# Side-chain swaps in a minibinder against EpsP

The target is the bacterial probable low molecular weight protein-tyrosine-phosphatase EpsP.

Target sequence: MIKTILVVCIGNICRSPMAQALLRQALPGVSVISAGIGALSGYPADPSAVEVMAQHGIDISEHRAQQLTGSLVNRADLILVMGGAQKREIQARHPSKTGSVFRLGEMEQFDIDDPYRKQMMAFEDALAMIQRGVDAWVPRIRALG

Starting binder: QPLTEEEKAFYDYLEAHPAYHQRANAEFYDWFYGTHTGPTNDDTFDAFVAFLKEKYREDLAAQ

Computed backbone of the complex, before any changes:
Amino acid sequence: MIKTILVVCIGNICRSPMAQALLRQALPGVSVISAGIGALSGYPADPSAVEVMAQHGIDISEHRAQQLTGSLVNRADLILVMGGAQKREIQARHPSKTGSVFRLGEMEQFDIDDPYRKQMMAFEDALAMIQRGVDAWVPRIRALG
Amino acid sequence: QPLTEEEKAFYDYLEAHPAYHQRANAEFYDWFYGTHTGPTNDDTFDAFVAFLKEKYREDLAAQ
Repeated sequence: MIKTILVVCIGNICRSPMAQALLRQALPGVSVISAGIGALSGYPADPSAVEVMAQHGIDISEHRAQQLTGSLVNRADLILVMGGAQKREIQARHPSKTGSVFRLGEMEQFDIDDPYRKQMMAFEDALAMIQRGVDAWVPRIRALG
Repeated sequence: QPLTEEEKAFYDYLEAHPAYHQRANAEFYDWFYGTHTGPTNDDTFDAFVAFLKEKYREDLAAQ
């Protein structure tokens, strides 16, 4: 049973807040948290992330970035990351969680590029890829429950 | 790939010193995004880790 999902990106201001919100919407019985490997702790989500999510009817304006810690990792049943390097880093730091760490794009074999400090198109592209990964994970998560 | 002893010490230091960690993160973002115009990917993450490890070594040596 998956009770807690941790979504990770570098800063916890662009990709992981968007993924967190989509997962929460699709999985209301699951605790979904997010963090950054190099977080800008206390920062709100990037204004472009807030805007693109609002265009899809989802409010992430209350998000505040937090640093990934061992405590957060240990709480999670599933850890979803944006790319292979992030996956390897978390697995190396937390070997007992190796079997619980996957890319958000794992099932269709893609990474999600960081839209930070780029144009709105990059945020729309990232959201589309994030949605694609979430859509692949949601039925798998429900089946594990 | 098990962490080296130096890598363990580095990560332990960051967890024990969150204010240092946050300043190091901010320094990376100022440096990296002051010079990069292309897409970000796994190479950007590797640059992040390398930057923080180098900053840690330099700060340790300055004690």

Every structure and binding outcome described here is a computed prediction, not a measurement.

## Contacts along the three binder helices

Q: The starting binder is the first baseline. Its Y11 hydrogen-bonds to target E89 and lies against R93, its E15 grazes target T69 and G70, and its Y33 hydrogen-bonds to target D114 beside Y116 and R117. What do Y11M, E15R and Y33F do together?

A: The design scores far below the baseline, and the model cannot place it reliably. Removing both hydroxyls that face target carboxylates may contribute, but no single swap can be blamed.

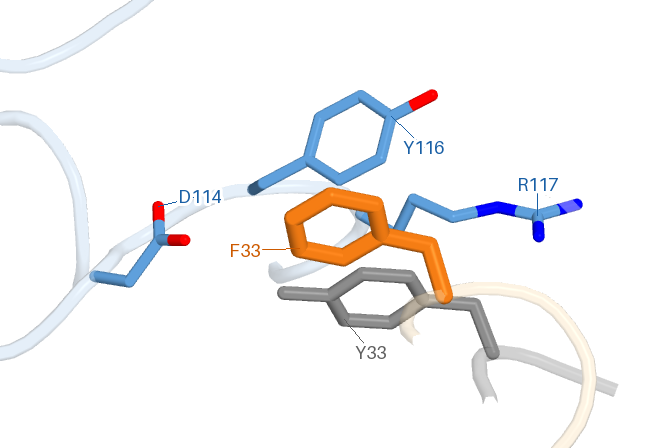
Y33F overlaid on the earlier pose, with the old side chain gray, the new one orange, and target D114, Y116 and R117 blue. The close-ups each come from a single predicted structure, whose polar contacts are dashed; a bond that most other predictions lack is treated as absent in the text.

Q: Binder N25 rests on target G38 and hydrogen-bonds to target Q67 and the A39 backbone. What happens when N25D is paired with Y11K, opposite target E89 and R93?

A: The modelled interaction gets much weaker, with no dependable pose. Aspartate lacks asparagine's hydrogen-bond donor, and lysine brings positive charge near target R93; either could be responsible.

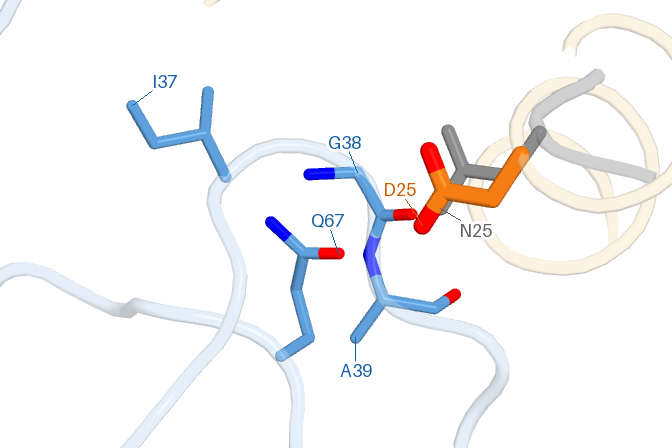
N25D overlaid on the earlier pose, near target I37, G38, A39 and Q67.

Q: In helix 3, binder F45 sits among target I10, I37, A85, Q86 and E89. How does F45M fare?

A: It scores above the baseline and is carried forward. Methionine touches the same residues, while binder E15 gains a salt bridge to target R93. A flexible hydrophobic chain probably fits this patch more comfortably than a rigid ring.

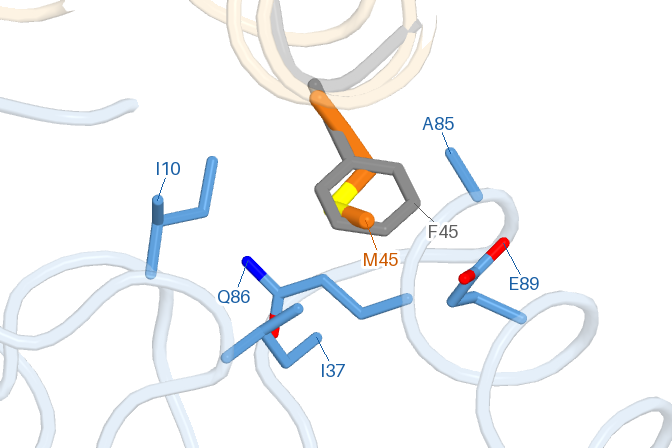
F45M among target I10, I37, A85, Q86 and E89.

Q: Binder Q22 hydrogen-bonds to the backbone and side chain of target S41, and binder T44 touches target I10. What follows from Q22N with T44D?

A: The pair is expected to hurt. The shorter N22 keeps only the side-chain bond, and binder Y11 loses its packing against target E89. D44 still touches I10 but lies near target D114, so both lost reach and charge repulsion are plausible costs.

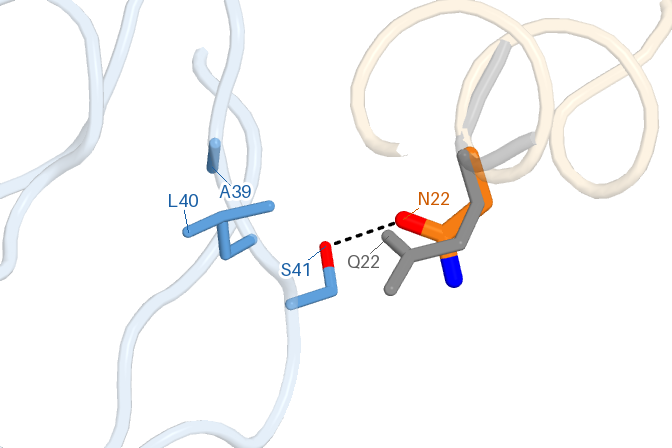
Q22N beside target A39, L40 and S41.

Q: The next design combines N25Y, Y33L and M45F, replacing the binder residues that meet target A39 and Q67, target D114, and the patch around target I37, respectively. Where does it stand?

A: Far below the baseline, with no trustworthy placement. M45F undoes a favorable swap, and the other swaps remove hydrogen-bonding groups, which probably adds to the damage.

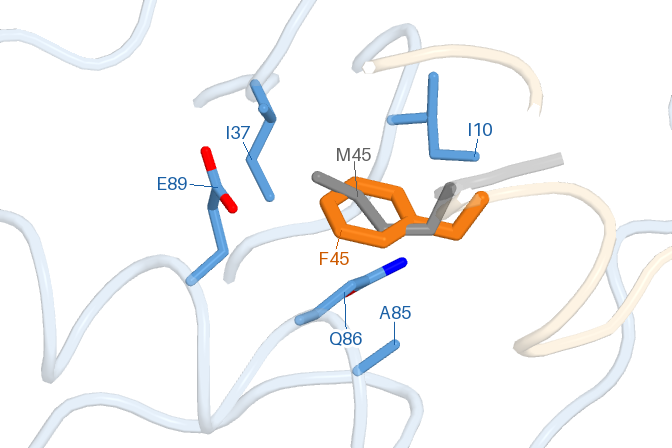
M45F with target I10, I37, A85, Q86 and E89.

Q: Suppose M45 stays, while N25Y and Y33F alter the binder's partners for target A39, Q67 and D114. What then?

A: By the model, this design is much less likely to bind, and its pose is again uncertain. Tyrosine may be too bulky for the asparagine's site, and phenylalanine cannot hydrogen-bond to D114. Their separate effects are unknown.

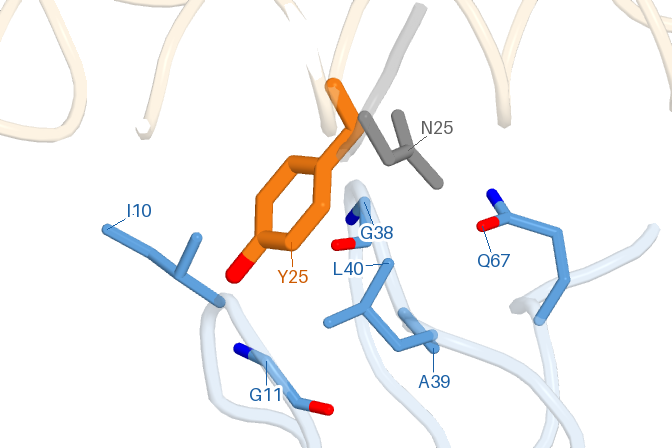
N25Y with target I10, G11, G38, A39, L40 and Q67.

## Around target L40 and R93

Q: In helix 2, binder Y29 leans on target L40 and hydrogen-bonds to the backbone of target G11 and G38. What is the effect of Y29E?

A: The modelled interaction gets weaker. E29 gains a hydrogen bond to target Y116 and a salt bridge to target R117, but abandons the tyrosine's contacts, and binder Q22 loses its bond to the target S41 side chain. The new polar contacts apparently do not repay those losses.

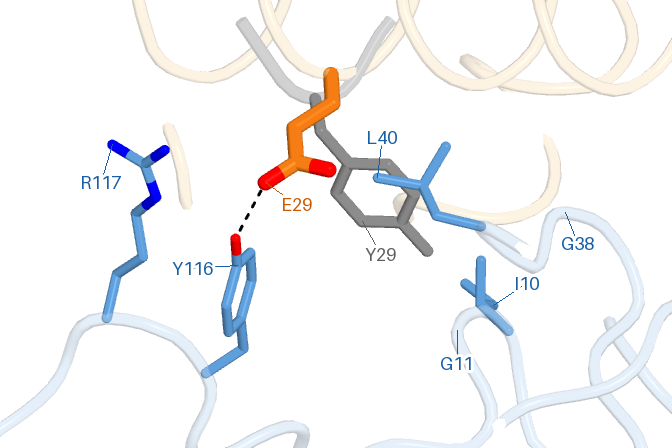
Y29E with target I10, G11, G38, L40, Y116 and R117.

Q: In helix 1, binder E15 hydrogen-bonds to the target G70 backbone and pairs with target R93. How does E15Y compare?

A: It scores far below the baseline. Tyrosine lies against target T69 and makes neither polar contact, although binder V49 now touches target E89. This site seems to prefer a carboxylate, which can accept a backbone hydrogen bond and complement a nearby positive charge.

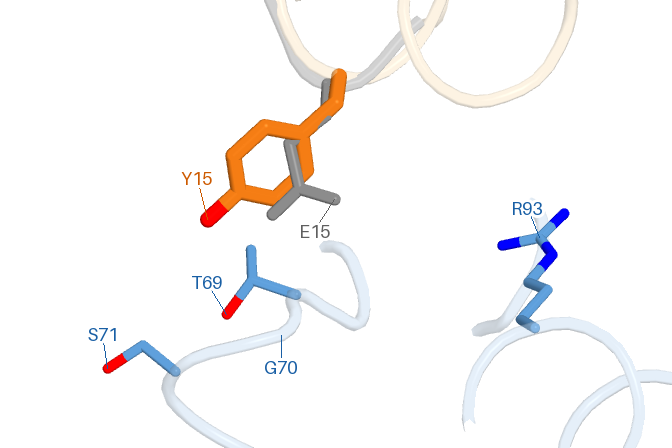
E15Y near target T69, G70, S71 and R93.

Q: Binder Y11 meets target E89 and R93, while binder Y29 meets target G11, G38 and L40. What do Y11H and Y29S do?

A: Together they are expected to hurt. H11 keeps only R93, S29 merely brushes target Y116, and binder E15 loses its salt bridge. The smaller side chains probably leave too much surface uncovered.

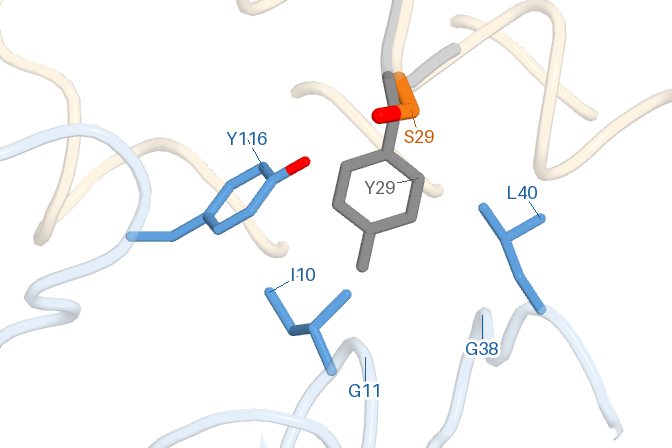
Y29S with target I10, G11, G38, L40 and Y116.

Q: Now the same tyrosines undergo Y11W and Y29H, while G38D changes a binder loop residue with no lasting target contact. What is the result?

A: The design is more likely to bind, by the model, and all three swaps enter the baseline. W11 lies against target R93, H29 retains target L40 and the G38 backbone bond, and D38 forms a salt bridge with target K118. Binder N41 gains hydrogen bonds to target R15 and the I112 backbone, and binder L3 gains contact with R93. These additions apparently outweigh losses that include the binder's E15 salt bridge, though the credit cannot be divided.

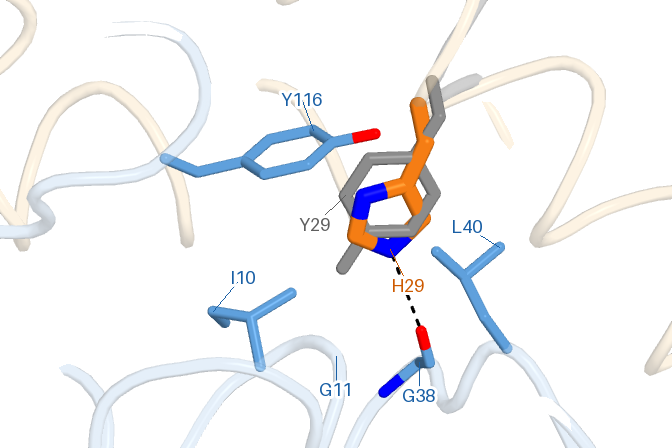
Y29H with target I10, G11, G38, L40 and Y116.

## Helices 2 and 3 and their connecting loop

Q: Binder A26 and V49 only graze target L40 and E89, respectively, while binder N41 bonds to target R15 and I112. How do A26W, N41F and V49H fare?

A: The modelled interaction gets much weaker. W26 covers target L40 and Y43, H49 hydrogen-bonds to E89, and F41 meets target M82, G83, A85 and Q86. However, the N41 hydrogen bonds vanish and binder D42 leaves A85. Extra packing may be a poor exchange for well-placed polar contacts.

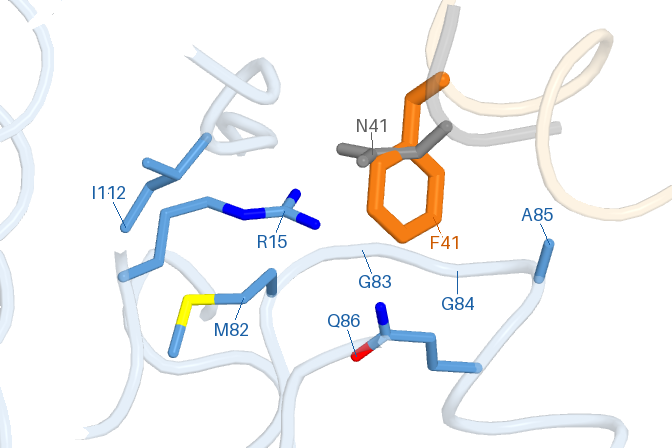
N41F with target R15, M82, G83, G84, A85, Q86 and I112.

Q: Binder D46, in helix 3, has no consistent target partner. Does D46Y matter?

A: The design scores about level with the baseline, so D46 stays. Tyrosine touches target A85 and hydrogen-bonds to target R88. Binder D42 gains a bond to the A85 backbone but also approaches target D111, and that repulsion may cancel the gains.

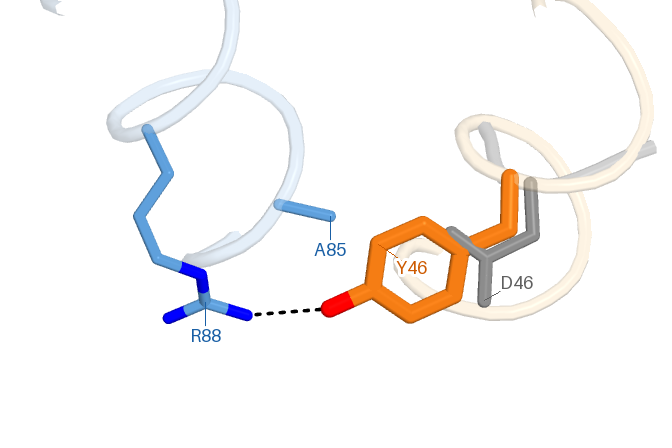
D46Y beside target A85 and R88.

Q: Binder Q22 bonds to the target S41 backbone, while binder G34 and T37 skim target R117 and K118. What comes of Q22T, G34E and T37W?

A: The combination is expected to hurt badly. T22 hardly reaches S41, E34 only skims R117, and W37 finds no regular partner. Binder D38 loses its salt bridge and binder N41 its hydrogen bonds, suggesting a disturbed loop as well as lost reach at position 22.

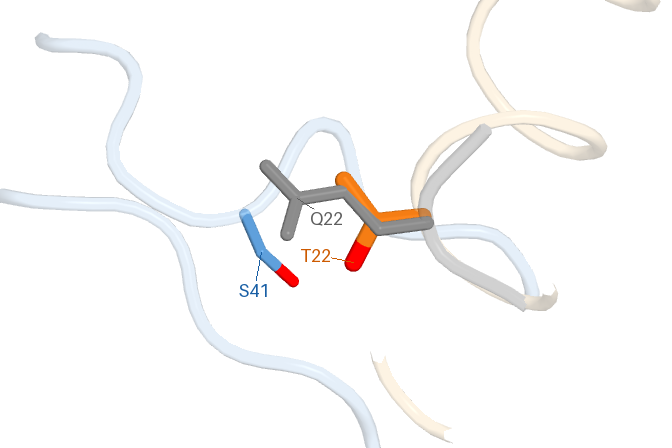
Q22T beside target S41.

Q: Binder A26 makes slight contact with target L40, and binder D38 pairs with target K118. What about A26L with D38G?

A: This design scores below the baseline. L26 reaches target L40 and Y43, and binder V49 touches target E89, but the K118 salt bridge and binder N41's hydrogen bonds disappear. Those contacts have repeatedly come and gone together, hinting that the bridge helps position the start of helix 3.

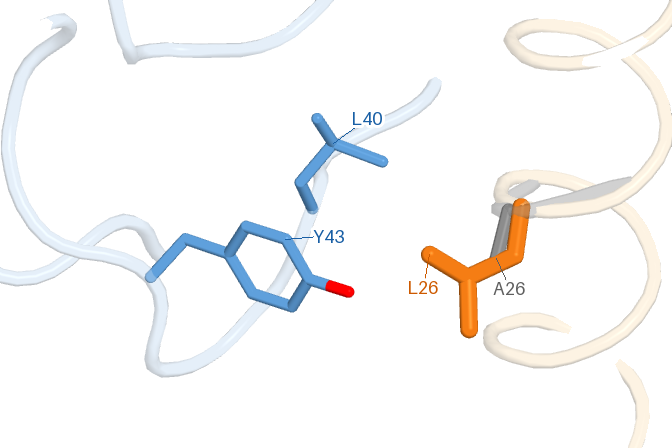
A26L beside target L40 and Y43.

Q: In helix 2, binder D30 forms a salt bridge with target R117. What does D30E change?

A: Predicted binding is essentially unchanged, and D30 is retained. Glutamate makes the same bridge, probably because the flexible arginine accommodates either length.

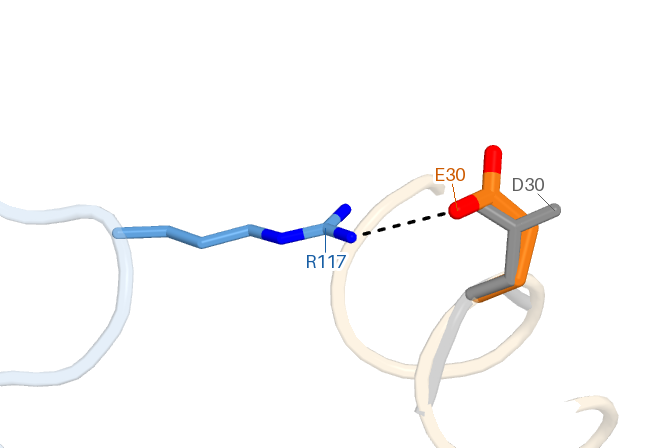
D30E beside target R117.

## Packing at the N-terminus and along the helices

Q: In the binder's N-terminal loop, L3 rests against target A92 and R93. How does L3F fare?

A: By the model, it is less likely to bind. Phenylalanine touches the same residues, and binder D42 even gains a hydrogen bond to the target A85 backbone. The contacts do not explain the decline.

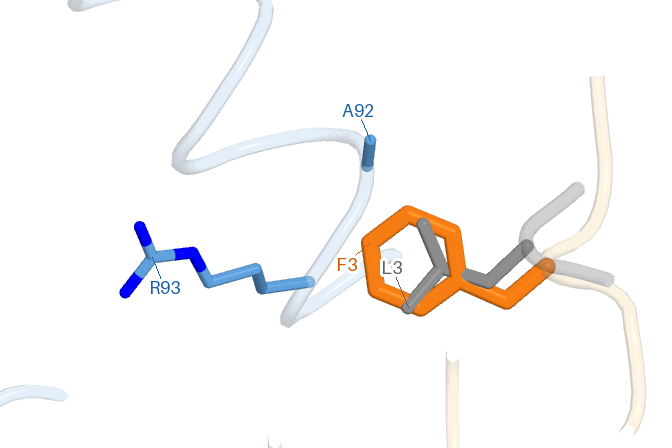
L3F beside target A92 and R93.

Q: Binder H29 touches target L40 and bonds to the target G38 backbone, binder D42 touches target A85, and binder F48 covers target I37 and G38. What do H29T, D42E and F48L do?

A: The modelled interaction gets stronger, making this the baseline. T29 gives up the backbone bond but contacts target L40 and Y116, E42 adds a salt bridge to target R88, and L48 keeps the ring's partners. Binder L3 slips off target A92. Glutamate's longer reach is a plausible contributor, but no swap is isolated.

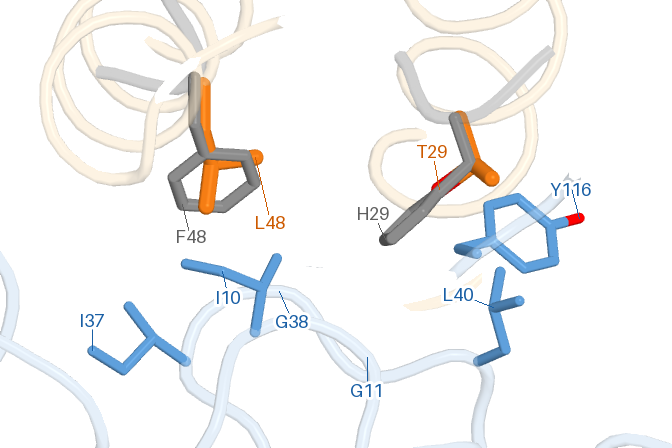
H29T and F48L with target I10, G11, I37, G38, L40 and Y116.

Q: Binder F10, in helix 1, makes no sustained target contact, and binder A26 just brushes target L40. What follows from F10M with A26I?

A: The pair is expected to help, and both swaps are kept. I26 settles against target L40 and Y43, while M10 still has no regular partner. Binder L3 regains target A92 and binder W11 hydrogen-bonds to target E89, though binder Q22 loses its packing against target S41. Filling the hydrophobic patch probably helps, but M10 could act indirectly. Tryptophan and leucine reach that patch too, in designs that lose the N41 hydrogen bonds, which may mask a benefit.

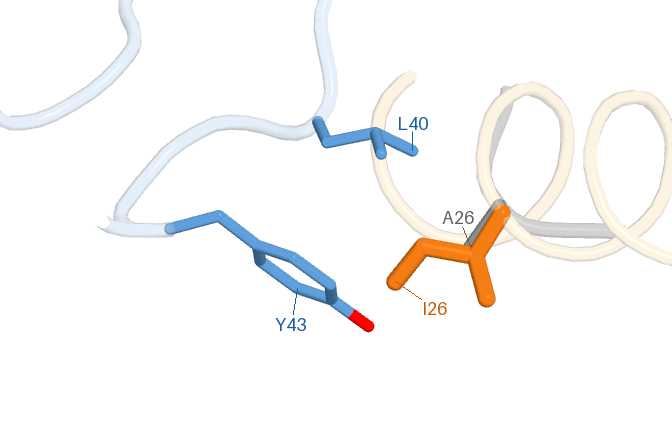
A26I beside target L40 and Y43.

## The whole interface

This last design is the best overall and scores far above the start. It carries F10M, Y11W, A26I, Y29T, G38D, D42E, F45M and F48L.

Final binder: QPLTEEEKAMWDYLEAHPAYHQRANIEFTDWFYGTHTDPTNEDTMDALVAFLKEKYREDLAAQ

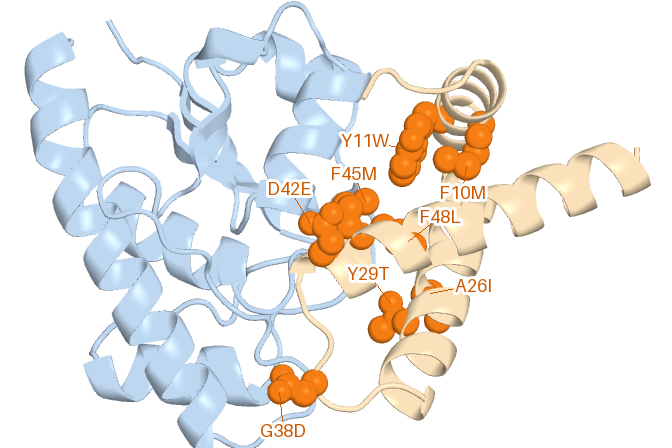
The final complex, with the target pale blue, the binder pale orange, and side chains that differ from the start as orange spheres.

The predictions favor aliphatic side chains over the target's hydrophobic patches: binder M45 and L48 around target I37, and binder I26 against target L40 and Y43. Only M45 is supported by a lone swap. Binder position 29 appears to need contact with L40, which tyrosine, histidine and threonine supply. Beside target R93, the favored design places leucine at position 3 and a large, hydrogen-bonding aromatic at 11.

The predictions also favor polar groups of suitable reach. Binder E15, Q22, N25 and N41 hydrogen-bond to the target backbone at G70, S41, A39 and I112, respectively, and binder Y33 offers its hydroxyl to target D114. Acids at binder positions 30, 38 and 42 pair with target R117, K118 and R88.

The model disfavors tyrosine at binder position 15, glutamate at 29 and phenylalanine at 3 or 45. Combined swaps also caution against shortening binder Q22, replacing binder N25, Y33, D38 or N41, and placing an acid near target D114. Added bulk is not expected to help when it costs these hydrogen bonds.